# Sequence edits in a minibinder against a DUF86 domain-containing protein

The target was a bacterial DUF86 domain-containing protein.

Target sequence: MQPDPRKYLWDALRAAGFLRQFAAGKTFAEYQGDVLLRSAVERQFEIVGEALSQLAKSHANMAAHVPELPRIVAFRNILIHGYANVDDAPVWQVLTDKLPQLETAVRTLLADSPGDPESIDMKATPEEAGS

Starting binder sequence: DSEEADRLLRNLQLLFVVFAILGNEDRAKEVLRLAAVVAPGVSEEVRKEIAESLRENSADDEEFRRYADFFVEILENADKGDAPELARRAEDL

The predicted pose of the binder on its target:
Amino acid sequence: MQPDPRKYLWDALRAAGFLRQFAAGKTFAEYQGDVLLRSAVERQFEIVGEALSQLAKSHANMAAHVPELPRIVAFRNILIHGYANVDDAPVWQVLTDKLPQLETAVRTLLADSPGDPESIDMKATPEEAGS
Amino acid sequence: DSEEADRLLRNLQLLFVVFAILGNEDRAKEVLRLAAVVAPGVSEEVRKEIAESLRENSADDEEFRRYADFFVEILENADKGDAPELARRAEDL
């Protein structure tokens, strides 16, 4: 019996949501100059990558719908070692250019997974208004 | 001595993955060319660690694996002194 994929989807979605909130209204210069913001972003990418890695191990067909998943997992695997100086510009570009697609894909998979009522009622939340 | 080269190669691995996420093929190839230059100075332990990571993380992603396999080839052949040839081949990927 496989683990429930909704746990991993929820973990990924929650972390992607934090990434979106952390980047909201920020410029690259502000990101580059703020060590706490960069650390928080890197941490959330680690959480996203871990959740997607677990999803891929247990539910490969579902994981195939997440864009760039193996590459995001590879990114997480490098981050957790903590010995590289992370280049700010490419990470910022992933955050601004690829996060929306990731968040949308995870949200769709979670909404299509029957079960936990809290997960199913996500499109009723006010923070998604205006899309 | 090799510590600086090791750190540089780990940073190149990170950049390779990030440019792959971004779909920036030209930058990913540039990273491969730089890796070919840096790899000979990198400890065997770090080269093996990174090669294994690249293999594991690209197994289910055919396009990523094509580039990652070449990165692995660069690392495994670092002692043979043919890095410029490998870097040139990267531009033809």

All structures and outcomes reported here were computed predictions rather than measurements.

## 1. V18M and D61V

With V18M and D61V together, binding was expected to decrease sharply relative to the parent sequence, here the starting binder. Binder Val18 had packed against target Phe75 and Pro90, while binder Asp61 had rested on target Pro70 and formed a salt bridge with Arg71. The new design could not be placed reliably on the target. Crowding at position 18 or the lost charge at 61 may have been responsible, and neither edit was kept.

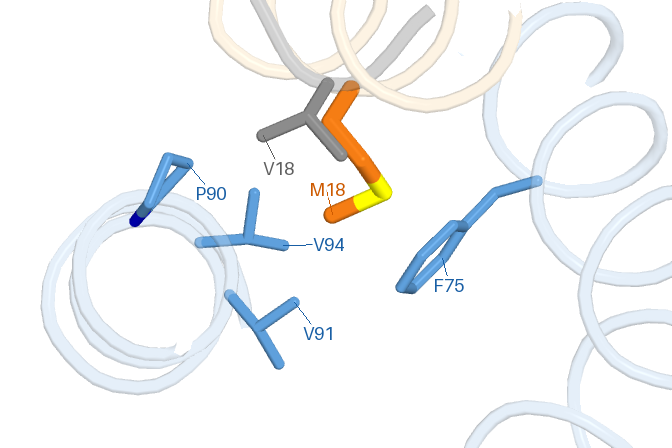
V18M laid onto the parent's pose, with the old side chain in gray, the new one in orange and target Phe75, Pro90, Val91 and Val94 in blue. These views use one predicted model apiece and draw its polar contacts as dashes; the text counts only contacts that most of the models share.

## 2. R10K

With R10K, the binder was predicted to hold the target less tightly, and the edit was dropped. Arg10, in the binder's first helix, had lain against target Tyr83 and hydrogen-bonded to it. Lysine preserved the charge but gave no dependable binding pose, suggesting that positive charge alone could not replace arginine's broad, flat end group.

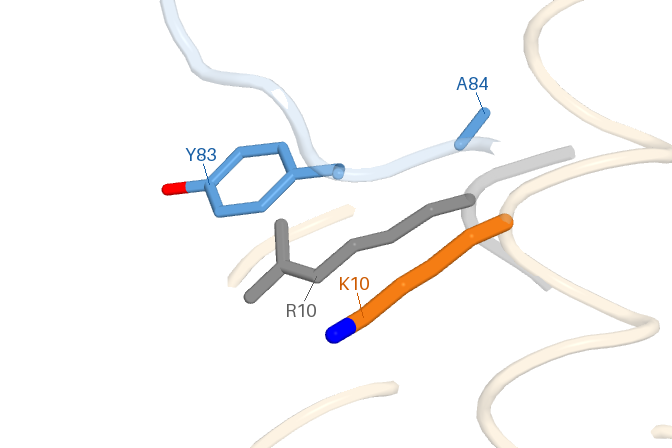
R10K beside target Tyr83 and Ala84.

## 3. N24R

Predicted affinity improved after N24R, and this design became the parent sequence. Neither asparagine nor arginine at this binder loop position touched the target consistently. Elsewhere, binder Leu14 exchanged target Val86 for Pro90 and binder Val18 gained target Val94, while binder Leu15 and Phe19 lost target Asp87 and Pro90, respectively. The first helix may have settled differently, but no direct contact explained the gain.

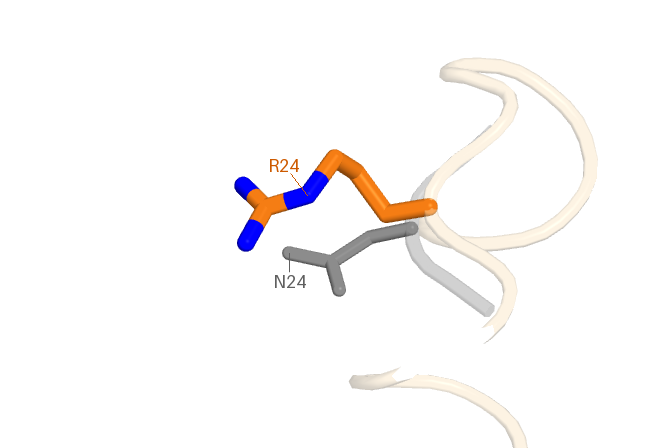
N24R, with no target residue close enough to be drawn.

## 4. A20F

The modelled affinity conferred by A20F trailed that of the parent sequence, which was retained. Ala20, in the binder's first helix, had made a backbone hydrogen bond to target Arg71. Phenylalanine kept that bond and added packing against the same arginine. Binder Ile21 gained target Val94, but binder Leu14 lost target Pro90. The rigid ring may have disturbed the seating of the helix enough to outweigh its added contact.

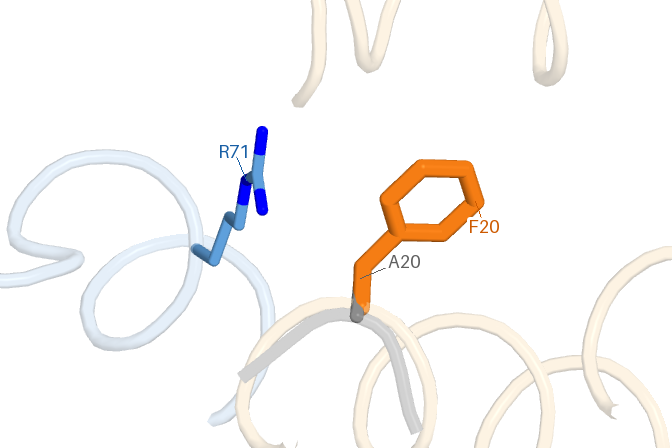
A20F beside target Arg71.

## 5. D61E

The D61E design was predicted to perform far worse against the target than the parent sequence and was discarded. Like aspartate, glutamate in this binder loop packed against target Pro70 and paired with Arg71. Binder Leu14, Ala20 and Ile21 gained packing, while binder Arg10 lost its hydrogen bond to target Tyr83. These changes did not readily explain so large a drop. Keeping the salt bridge with a longer side chain may have strained the loop or shifted the binder.

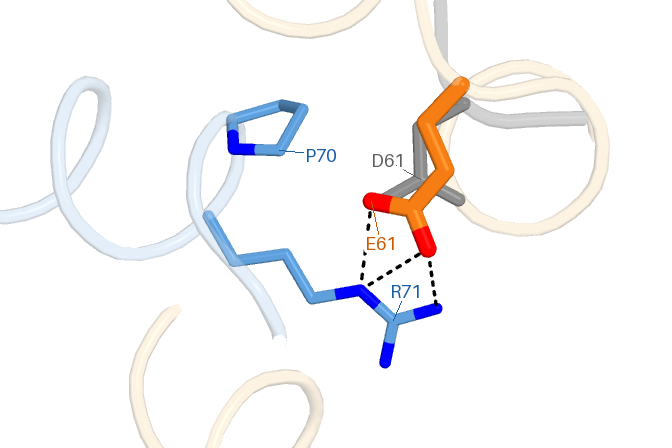
D61E beside target Pro70 and Arg71.

## 6. R10K and E63Q

Computed binding strength for the design carrying R10K and E63Q was much lower than for the parent sequence, so neither edit was kept. Binder Lys10 still leaned on target Tyr83 but lacked arginine's hydrogen bond, and binder Glu49 also lost its bond to that tyrosine. In the binder's fourth helix, Glu63 had formed a salt bridge with target Arg71, which the neutral Gln63 only grazed. Either edit could have contributed by removing polar interactions.

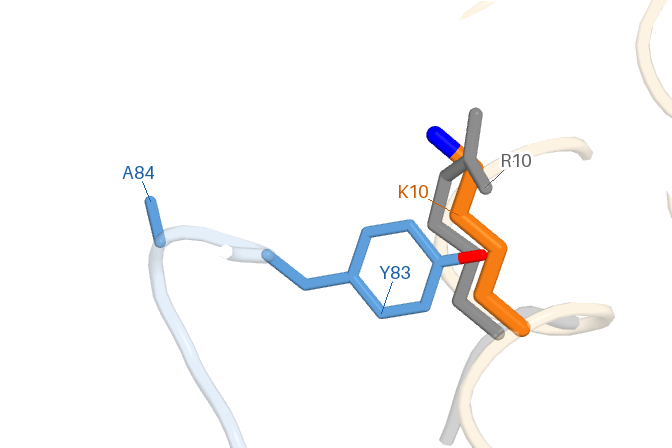
R10K near target Tyr83 and Ala84.

## 7. F64Y

Once F64Y was introduced, binding was expected to decrease, and the parent sequence stood. Phe64, in the binder's fourth helix, had packed against target Arg71 and Ala74, whereas tyrosine retained only Arg71. Binder Leu14 also lost target Pro90, and binder Glu49 lost its hydrogen bond to target Tyr83. The added hydroxyl may have fitted poorly beside the small, nonpolar alanine.

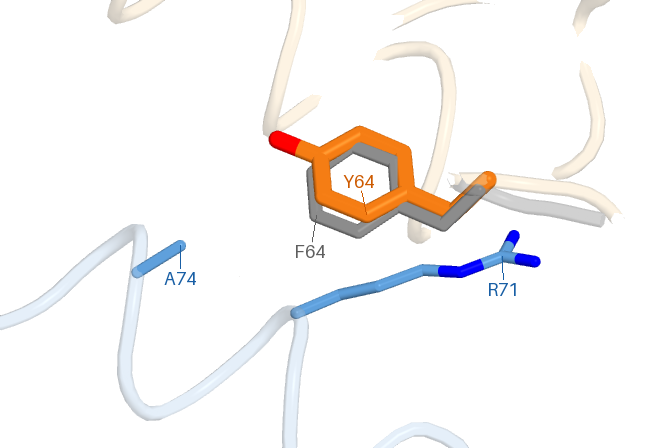
F64Y beside target Arg71 and Ala74.

## 8. N57D

With N57D, the binder was predicted to bind far more tightly, and the edit was carried forward. In the binder's third helix, both asparagine and aspartate packed against target Ala74 and hydrogen-bonded to Asn77. The only change elsewhere was the loss of the bond between binder Glu49 and target Tyr83, so the contacts did not explain the gain. Aspartate adds negative charge with almost no change of shape, which may have strengthened the hydrogen bond or complemented the target helix bearing Arg71.

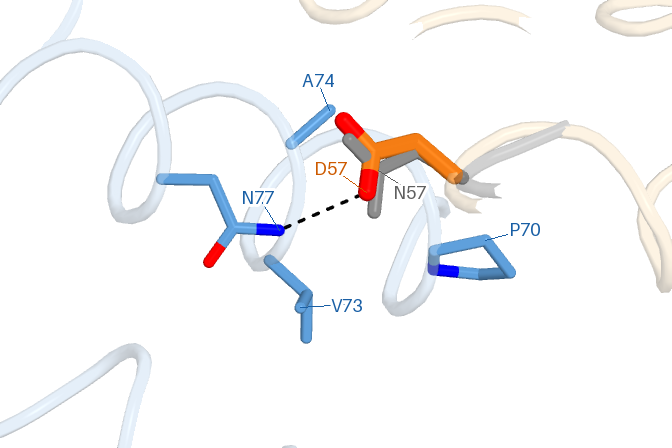
N57D among target Pro70, Val73, Ala74 and Asn77.

## 9. N11H

Predicted affinity was reduced after N11H, and the edit was not retained. Asn11, in the binder's first helix, had only brushed target Asn85, Val86 and Asp87. Histidine packed against Asp87 and hydrogen-bonded to it, and binder Leu14 also reached that residue, while binder Arg7 lost target Asn85. The new bond may not have repaid the cost of shielding a charged loop residue from water.

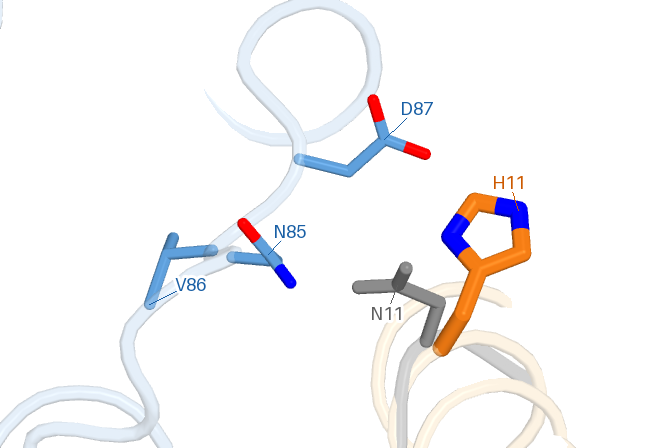
N11H beside target Asn85, Val86 and Asp87.

## 10. R10F

The computed affinity conferred by R10F exceeded that of the parent sequence, and the edit was adopted. By this stage, binder Arg10 lay against target Tyr83 without a hydrogen bond. Phenylalanine packed instead against target Ile78 and Gly82. Its ring probably extended the nonpolar face of the first helix, as glycine's lack of a side chain allows a close approach.

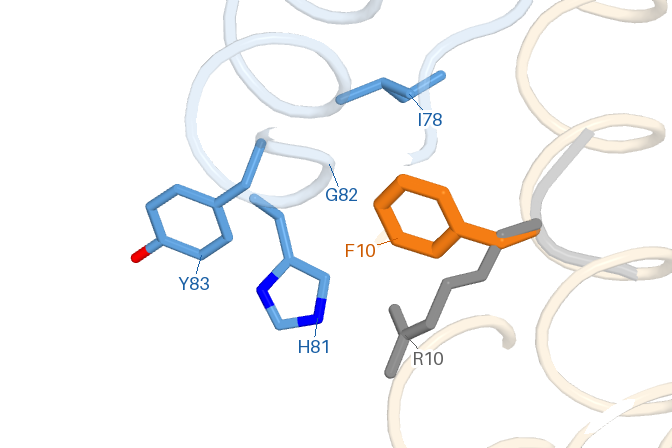
R10F among target Ile78, His81, Gly82 and Tyr83.

## 11. D60G

The D60G design was predicted to perform about on par with the parent sequence, which remained in place. Aspartate and glycine at this binder loop position both made only glancing contact with target Pro70. Unlike its neighbor Asp61, binder Asp60 had no salt bridge to the target, which may explain why its side chain was dispensable.

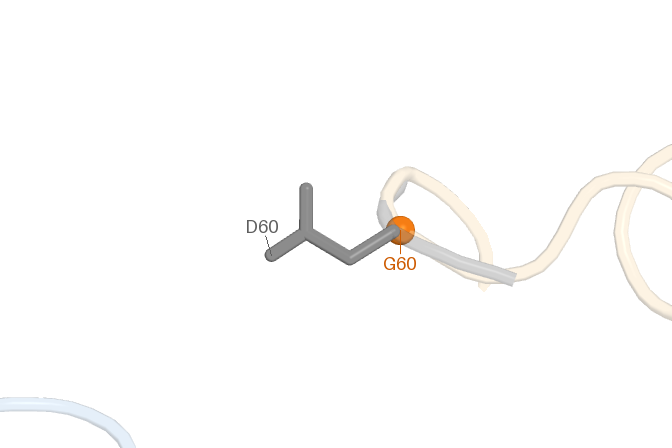
D60G, with no target residue near enough to be shown.

## 12. E49Y and D57E

Modelled binding strength with E49Y and D57E, both in the binder's third helix, was far lower than for the parent sequence, and both were dropped. Binder Glu49 had made no stable target contact, whereas Tyr49 reached target His81. Binder Glu57 kept the contacts with target Ala74 and Asn77 and added packing against the latter. However, binder Phe10 lost target Ile78, and binder Asn11 lost hydrogen bonds to the backbone of target Asn85 and Asp87. Either larger side chain might have displaced the first helix.

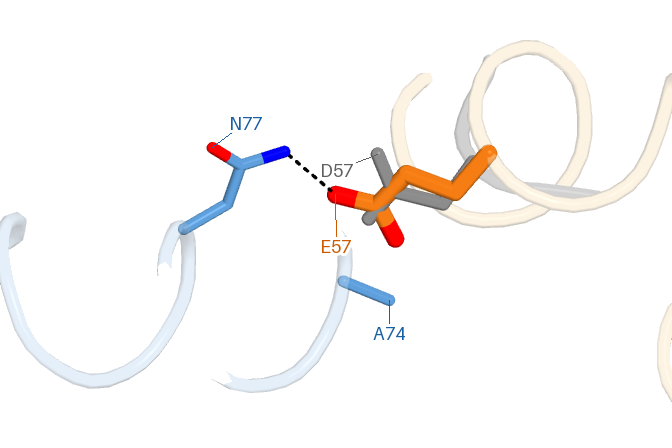
D57E beside target Ala74 and Asn77.

## 13. L34R

After L34R, binding was expected to stay roughly level with the parent sequence, and the edit was not carried forward. Neither leucine nor arginine at this site in the binder's second helix engaged the target steadily, consistent with a position outside the interface.

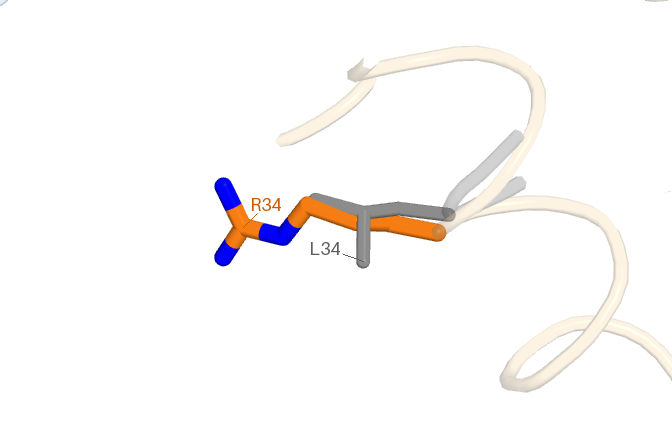
L34R, with no target residue within drawing distance.

## 14. I21M and D57S

With I21M and D57S, the binder was predicted to bind much less tightly, so the parent sequence was retained. Ile21, in the binder's first helix, had nestled among target Arg71, Ile72, Phe75 and Lys98, and methionine kept these and added Val94. Binder Ser57 still touched target Ala74 but lacked aspartate's charge and its hydrogen bond to target Asn77. That loss was a plausible cause, although the two edits were not tested separately.

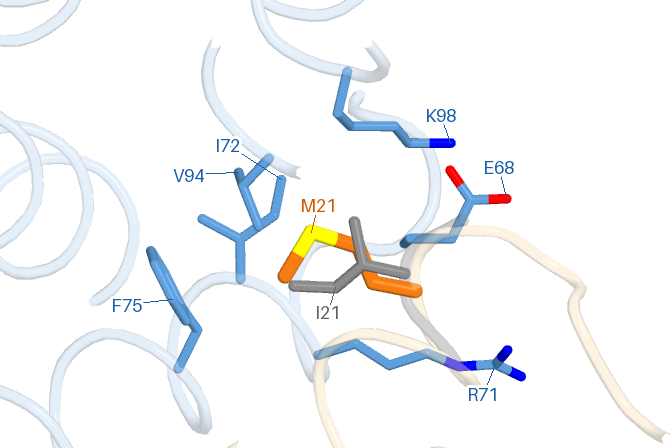
I21M among target Glu68, Arg71, Ile72, Phe75, Val94 and Lys98.

## 15. A20M and V46M

Computed affinity improved after A20M and V46M, and both entered the parent sequence. Binder Met20 kept the backbone hydrogen bond to target Arg71 and added packing against it. Position 46, in the binder's third helix, had no lasting target contact before or after. Flexible methionine may have fitted along the arginine more easily than phenylalanine had, but an indirect contribution from V46M could not be excluded.

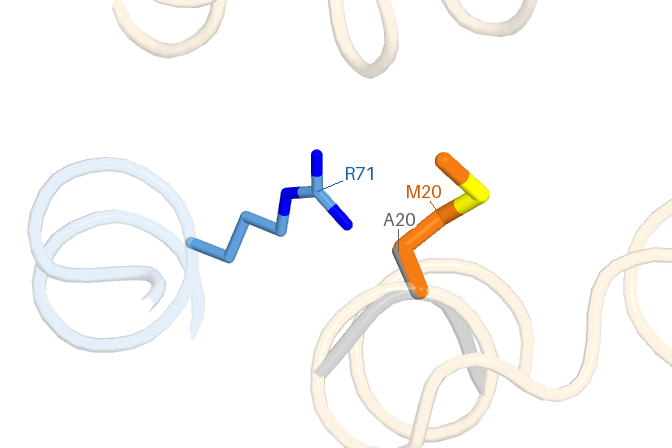
A20M beside target Arg71.

## 16. F64E

The predicted affinity conferred by F64E fell far short of that of the parent sequence, and the edit was rejected. Binder Glu64 still packed against target Arg71 and gained a salt bridge with it, but lost target Ala74 and sat near the like charge of target Glu68. Binder Asp61 also lost its packing against target Pro70. Repulsion and the missing aromatic surface probably outweighed the new ion pair.

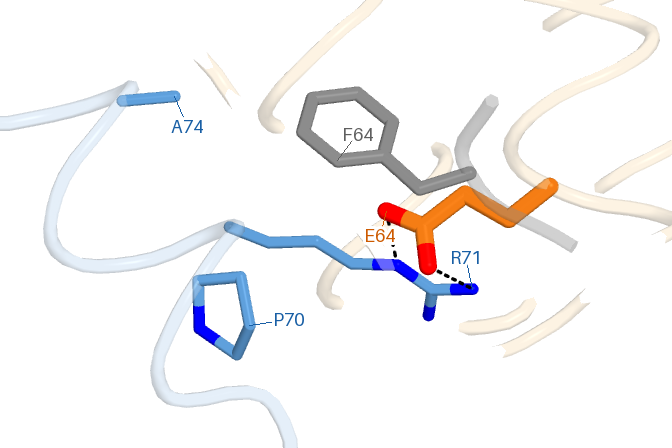
F64E near target Pro70, Arg71 and Ala74.

## Final design and target preferences

The best design overall was design 15, which carried R10F, A20M, N24R, V46M and N57D. It was predicted to bind far better than the starting binder, with a confidently modelled interface.

Final binder sequence: DSEEADRLLFNLQLLFVVFMILGREDRAKEVLRLAAVVAPGVSEEMRKEIAESLREDSADDEEFRRYADFFVEILENADKGDAPELARRAEDL

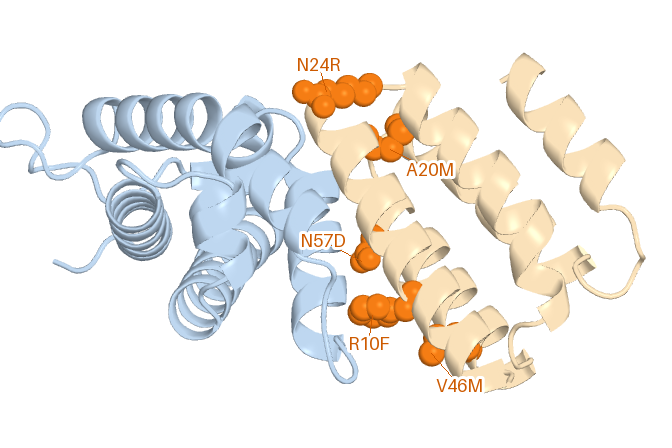
The final complex, with the target in pale blue, the binder in pale orange and side chains that differ from the start as orange spheres.

The predictions favored a largely nonpolar face on the binder's first helix, with Leu14, Val17, Val18 and Ile21 surrounding target Phe75 and together reaching Ile72, Ile78, Pro90 and Val94. Phenylalanine at binder position 10 extended this face over target Ile78, His81, Gly82 and Val86. Beside it, binder Asn11 hydrogen-bonded to target Asp87. Methionine at binder position 20 lay against target Arg71, although it was tested only together with V46M.

Beyond that helix, the predictions favored short acidic side chains, with binder Asp57 facing target Asn77 and binder Asp61 facing target Arg71. They also preferred phenylalanine at binder position 64, over target Arg71 and Ala74.

The predictions disfavored lysine at binder position 10, histidine at 11, phenylalanine at 20, glutamate at 61, and tyrosine or glutamate at 64. Both paired edits that replaced Asp57 also fared poorly, as did V18M with D61V. An added hydrogen bond or salt bridge did not by itself ensure better predicted binding, which appeared to depend on matching side-chain length, shape and charge to each site.